Client: My target is a nitrile hydratase activator from Actinomycetes, and my binder is a nanobody of 122 residues.

Target sequence: MSEDTLTDRLPATGTAAPPRDNGELVFTEPWEATAFGVAIALSDQKSYEWEFFRQRLIHSIAEANGCEAYYESWTKALEASVVDSGLISEDEIRERMESMAIID

Starting design: QVQLQESGGGLVQPGGSLRLSCAASGYISEYDILNWVRQAPGEGREWVSGIFVRGGFKYYADSVKGRFTIARDNVKNTLYLLMDSLKSDDTAVYYCARVSVLPGILSLETYWGQGTQVTVSS

Backbone model:
Amino acid sequence: MSEDTLTDRLPATGTAAPPRDNGELVFTEPWEATAFGVAIALSDQKSYEWEFFRQRLIHSIAEANGCEAYYESWTKALEASVVDSGLISEDEIRERMESMAIID
Amino acid sequence: QVQLQESGGGLVQPGGSLRLSCAASGYISEYDILNWVRQAPGEGREWVSGIFVRGGFKYYADSVKGRFTIARDNVKNTLYLLMDSLKSDDTAVYYCARVSVLPGILSLETYWGQGTQVTVSS
């Protein structure tokens, strides 16, 4: 039995709620979907707990003060989460995040 | 290794429909992102649509939203692109692309099919 569905992690409202159209998640660029997927996969593999990432997402959104797109804040939270968890260095995560586009 | 093979391309008139298939041999992880990407003659590659396997979240480039539908059959391990209301601008080679997330080593790999030609012409 799955207790850890994506619906349980992805709030429908509030500051951490991802963009939706008619109730369905939307991504405007392929890198957004990749950043989304990496964050989910790392949490599922227990590289960090989802709450650990969520707190960093809320922080990044608040620091942006409305001045950046949602998935930019998501990516900053992902970088912070993998660095803070000791998974990789800041330089290495930056290189991997830059390689997430499937077209470029 | 996963191999991807597209099929279903062909010649169609404007306003027509086609369904593309991408058969995957091998394991597709729930963390994979499956995509359709197209390349018109003399152009760079253009992302068309994607689906995140876990949860089945679908998304589309603005140029095809409302006309194209991405779908996946988990049992057959096959990705589909249903294309309706085709325009001459949709003429391209269509590729299936798999982005594989390897969380244990924090690595991303992209695997490409061979492509299938779609030609929309009067």

How does the nanobody sit on the target?

Consultant: Every structure and outcome here is a computed prediction, with no binding measurement behind it. Numbering runs sequentially along each chain and follows no antibody scheme.

The nanobody covers a largely hydrophobic surface of helices and loops. In CDR1, Tyr31 lies against target Ala41 and hydrogen-bonds to Asp44, while Ile33 meets target Thr34. In CDR2, Phe52, Phe57 and Tyr59 cover a patch including target Leu25, Phe27 and Phe36, and Arg54 forms a salt bridge with target Asp44. CDR3 reaches target Val38, Arg96 and Met100, and framework Trp47 rests on target Pro30 and Ile103.

Client: What does F57L do in CDR2?

Consultant: It brings a predicted gain, and this design becomes the incumbent, the one that later substitutions build on. Phe57 contacts target Leu6, Leu25 and Phe36, whereas leucine contacts Leu25 and Phe27. Binder Phe52 takes over target Leu6 and leaves Gly37, and binder Val99 and Val101 lose some packing. The smaller side chain may let CDR2 settle better into this patch.

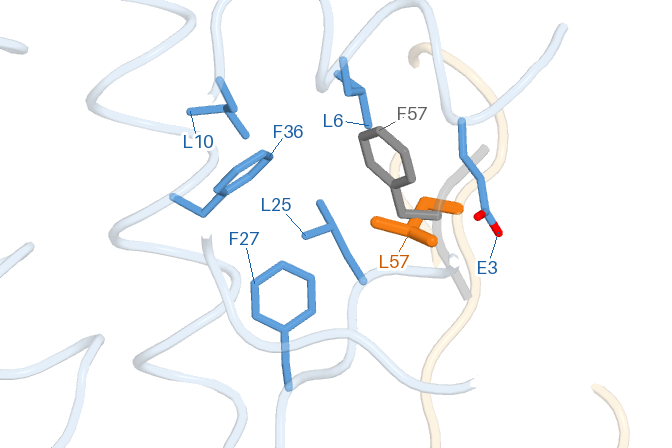
F57L near target Leu6, Leu25, Phe27 and Phe36, with the old side chain gray, the new one orange and target residues blue. Dashes in these pictures mark polar contacts in a single prediction; only those that persist from model to model count as bonds in the text.

Client: And V101I together with G104D, in CDR3?

Consultant: The design ranks better, so both are carried forward. Val101 only grazes target Val38, while the longer isoleucine sits against Gly37 and Val38. Asp104 brushes target Gln45, where glycine makes no lasting contact, and binder Leu106 loses its packing against target Arg96. Better filling at 101 is a plausible cause, but neither substitution is tested alone.

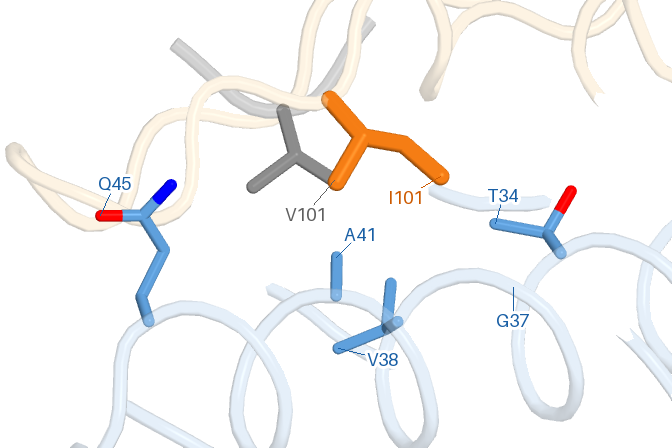
V101I beside target Thr34, Gly37, Val38 and Ala41.

Client: How does L108I compare?

Consultant: Predicted affinity is about the same, and the incumbent stays. Isoleucine keeps leucine's contacts with target Thr34 and Met100 and adds Val38, while binder Ile105 and Leu106 gain contact with target Arg96. Extra contacts alone do not guarantee a better ranking.

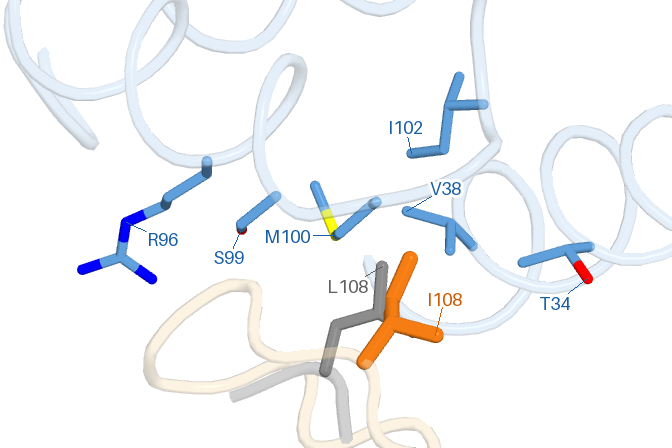
L108I among target Thr34, Val38, Arg96 and Met100.

Client: What about R54I with L57M?

Consultant: That pair gives a predicted loss and is dropped. Arg54 hydrogen-bonds to target Thr5 and pairs with Asp44, although it lies near the like charge of Arg9. Isoleucine trades all this for nonpolar contact with target Met1 and Leu6. Met57 keeps target Leu25, leaves Phe27 and adds Glu3, Leu6 and Phe36, while binder Phe52 loses Leu6. Losing the salt bridge may outweigh any relief from repulsion, but the methionine could also be responsible.

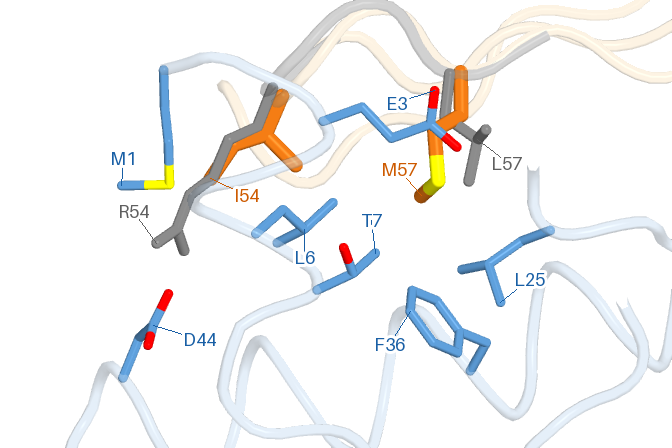
R54I and L57M with target Met1, Leu6, Leu25, Phe36 and Asp44.

Client: How do Y31W and R54P fare together?

Consultant: They rank far worse, and neither is kept. In the incumbent, both Tyr31 and Arg54 engage target Asp44. The variant cannot be placed reliably, so its contacts are unknown. Proline removes the charge and constrains the backbone, and tryptophan replaces the phenol with a bulkier ring system; either could be at fault.

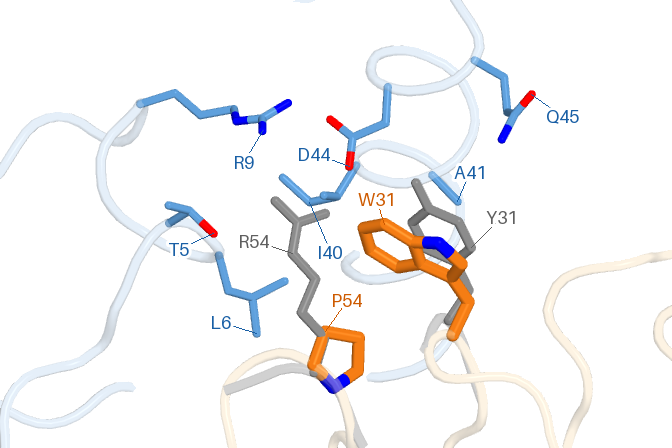
Y31W and R54P laid onto the earlier design's pose, near target Thr5, Arg9, Ala41 and Asp44.

Client: What happens with I101Y?

Consultant: Predicted affinity decreases, so Ile101 stays. Tyrosine keeps target Val38 but exchanges Gly37 for Ala41. Binder Pro103 loses target Ala41 and Leu42, although binder Ile33, Ile105 and Leu106 gain contacts. Taken with the valine design, this suggests that the space against the helix suits a medium side chain better than a ring.

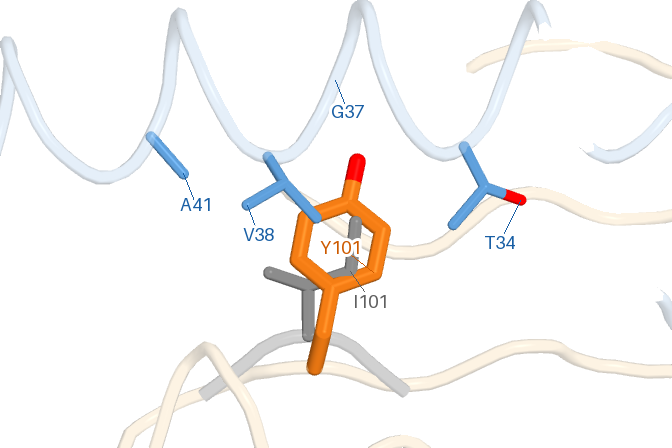
I101Y against target Thr34, Gly37, Val38 and Ala41.

Client: And Y31H, in CDR1?

Consultant: It ranks about level with the incumbent, which keeps Tyr31. Histidine still rests on target Ala41 but lacks tyrosine's packing and hydrogen bond with Asp44. That bond therefore seems to add little, at least while binder Arg54 is there to pair with the same residue.

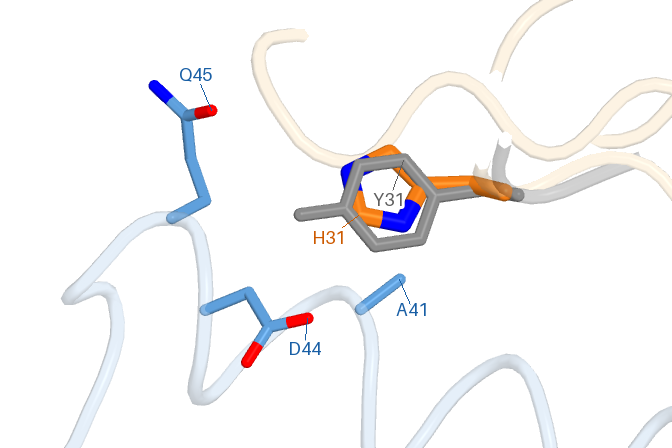
Y31H beside target Ala41, Asp44 and Gln45.

Client: What does I33Y do?

Consultant: It causes a large predicted loss and is set aside. Ile33 lightly touches target Ala33 and Thr34. Tyrosine presses against those residues and Gly37, hydrogen-bonding to their backbone. Meanwhile binder Phe52 moves from target Phe27 and Ala33 to Gly37, and binder Leu57 from Phe27 to Phe36. The ring probably crowds the helix and disturbs CDR2 more than its new bonds can repay.

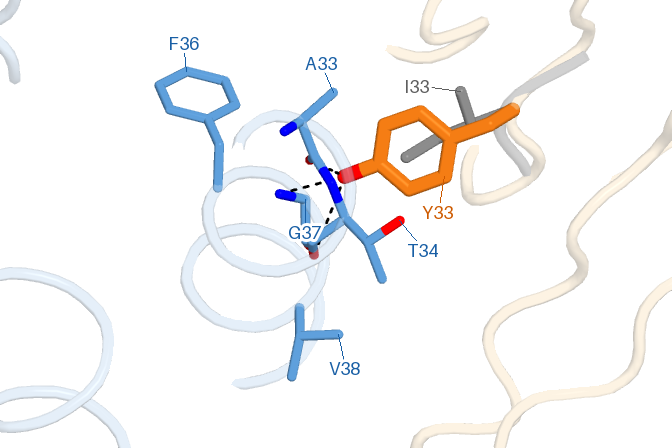
I33Y with target Ala33, Thr34, Phe36 and Gly37.

Client: How about L106Q, in CDR3?

Consultant: This design ranks better and becomes the incumbent. Leu106 lies against target Leu87 and makes a backbone hydrogen bond to Arg96, whereas glutamine only skims Leu87, Ile88, Glu92 and Arg96. Binder Ile105 gains target Val82 and Ile88, and binder Ile33 gains Ala33, but binder Pro103 and Leu108 lose some packing. A polar residue may let the neighboring isoleucine sit better, though the contacts do not clearly explain the gain.

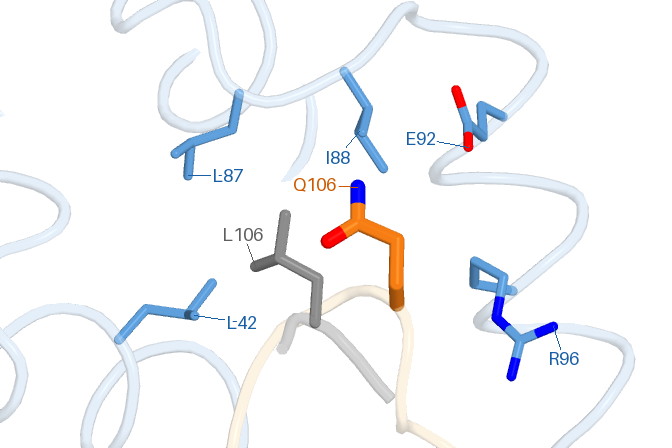
L106Q near target Leu87, Ile88, Glu92 and Arg96.

Client: What is the effect of L108W?

Consultant: Predicted affinity increases, and Trp108 is carried forward. In the incumbent, Leu108 contacts target Met100 and makes a backbone hydrogen bond to Arg96. Tryptophan keeps both, spreads across target Val38, Leu42, Ile93 and Arg96, and adds a backbone bond to Ser99. Binder Thr110 also bonds to Ser99, backbone to backbone, while binder Ile105 trades target Val82 and Ile93 for Arg96. The indole appears to fill a hydrophobic hollow between helices that leucine leaves partly empty.

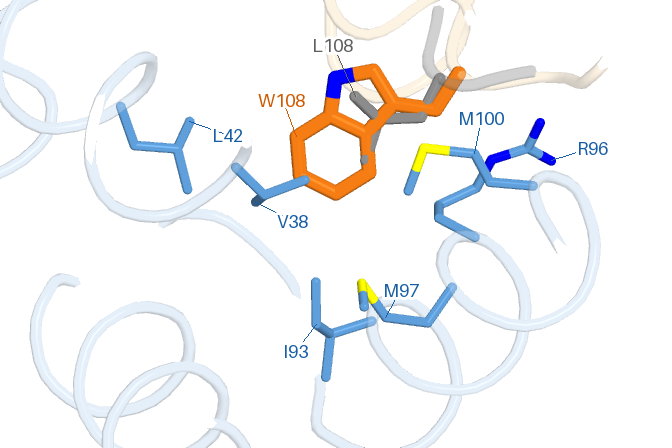
L108W among target Val38, Leu42, Ile93, Arg96 and Met100.

Client: And F52P combined with V99E?

Consultant: The predicted loss is large, and the incumbent stands. Phe52 ordinarily contacts target Leu6, Phe27, Ala33 and Phe36, and Val99 contacts target Met100 and Ile102. No dependable binding arrangement emerges for the variant. Proline could distort CDR2, and glutamate could put a charge against a nonpolar surface, but their effects cannot be separated.

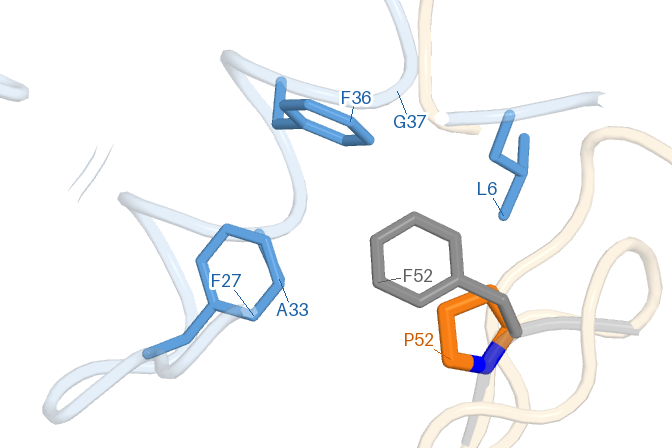
F52P laid onto the earlier design's pose, near target Leu6, Phe27, Ala33 and Phe36.

Client: Where does W108M rank?

Consultant: About even with the incumbent, so Trp108 remains. Methionine gives up packing against target Ile93 and Arg96 but retains Val38, Leu42, Met100 and the backbone bonds to Arg96 and Ser99. Binder Ile105 regains target Val82. A nonpolar side chain long enough to reach Leu42 seems to suffice, even without a ring.

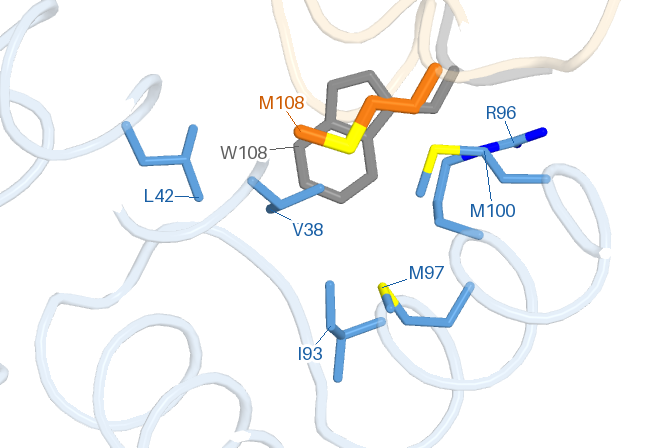
W108M with target Val38, Leu42, Ile93 and Met100.

Client: What about Y59F, in CDR2?

Consultant: There is no appreciable change in predicted affinity, and Tyr59 stays. Either ring lies against target Phe27 and Ala33, which suggests that the hydroxyl contributes little.

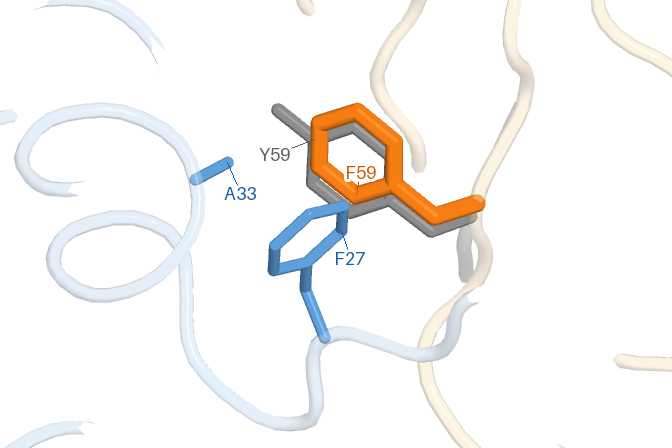
Y59F beside target Phe27 and Ala33.

Client: How does I33V fare?

Consultant: It ranks worse and is not adopted. Ile33 sits against target Ala33, which the shorter valine hardly reaches, and framework Val37 loses its contact with target Ile102. Together with the tyrosine result, this points to a narrow size preference: valine seems to underfill a space that tyrosine overfills.

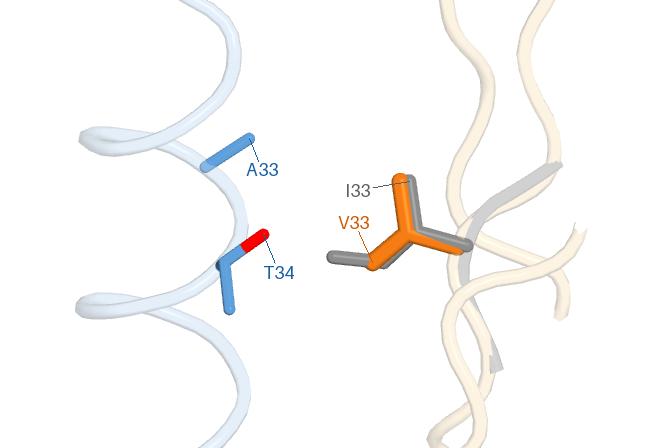
I33V next to target Ala33 and Thr34.

Client: What happens with W108R?

Consultant: Predicted affinity decreases sharply, and the incumbent keeps tryptophan. Arginine holds none of tryptophan's contacts and finds no stable replacement, and the nanobody shifts on the target. Binder Arg54 loses its bond to target Thr5, while binder Val99 and Ile101 lose target Ile102 and Gly37, respectively. Length is apparently not enough: a positive charge probably suits neither the hydrophobic hollow nor nearby target Arg96.

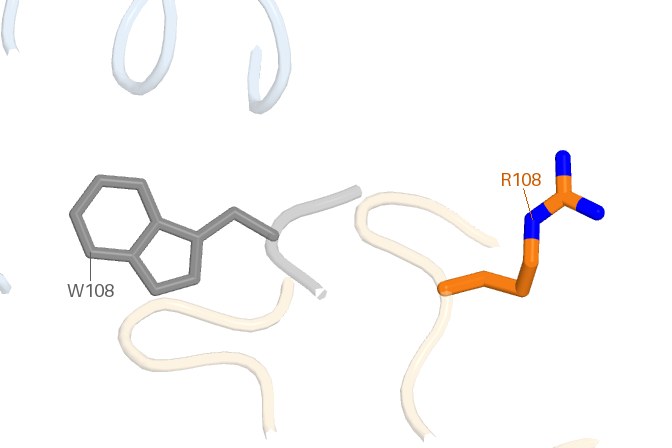
W108R with the old binder laid onto the new pose and no target residue close enough to be drawn.

Client: And F52L?

Consultant: The ranking is essentially unchanged, so Phe52 stays. Phenylalanine contacts target Leu6, Phe27, Ala33 and Phe36, while leucine keeps only Phe36. The contacts do not explain why so little is lost, though hydrophobic cover of Phe36 may be the part that matters.

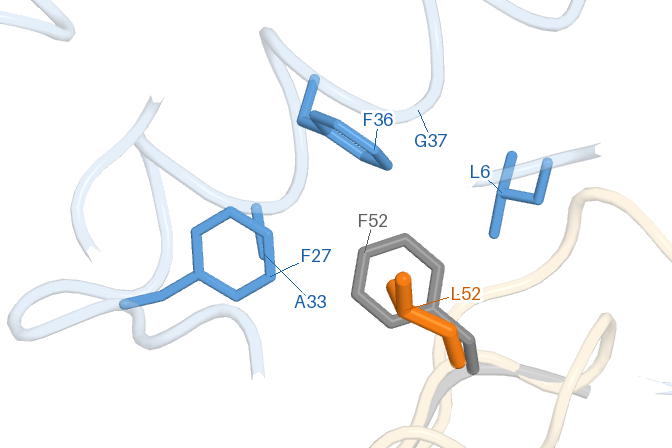
F52L among target Leu6, Phe27, Ala33 and Phe36.

Client: Which design is best overall?

Consultant: The one carrying F57L, V101I, G104D, L106Q and L108W. It ranks far better than the start, and its interface is predicted with confidence.

Final design: QVQLQESGGGLVQPGGSLRLSCAASGYISEYDILNWVRQAPGEGREWVSGIFVRGGLKYYADSVKGRFTIARDNVKNTLYLLMDSLKSDDTAVYYCARVSILPDIQSWETYWGQGTQVTVSS

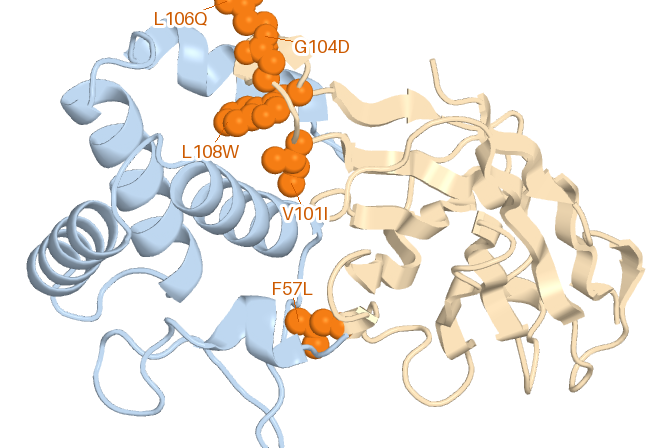
The whole final complex, with the target pale blue, the binder pale orange and side chains that differ from the start as orange spheres.

Client: So what does this target want from a binder?

Consultant: The predictions favor nonpolar side chains sized to each site. Binder position 108 does best with tryptophan or methionine, reaching target Val38, Leu42 and Met100, alongside backbone hydrogen bonds to Arg96 and Ser99. Against the target helix from Ala33 to Val38, isoleucine is favored at binder positions 33 and 101.

The patch around target Phe27 and Phe36 is more tolerant. Leucine is preferred to phenylalanine at binder position 57, but 52 accepts either, and 59 takes tyrosine or phenylalanine. Polar residues fit at the margins: glutamine at 106, tyrosine or histidine at 31, and aspartate at 104, whose own contribution is unknown. Binder Arg54, paired with target Asp44, looks worth keeping, although it is only ever replaced alongside another substitution.

The predictions argue against tyrosine at 33 or 101, shrinking 33 to valine, and arginine at 108. Proline at 52 or 54, glutamate at 99 and tryptophan at 31 are also suspect, with the caution that each appears only in a paired substitution.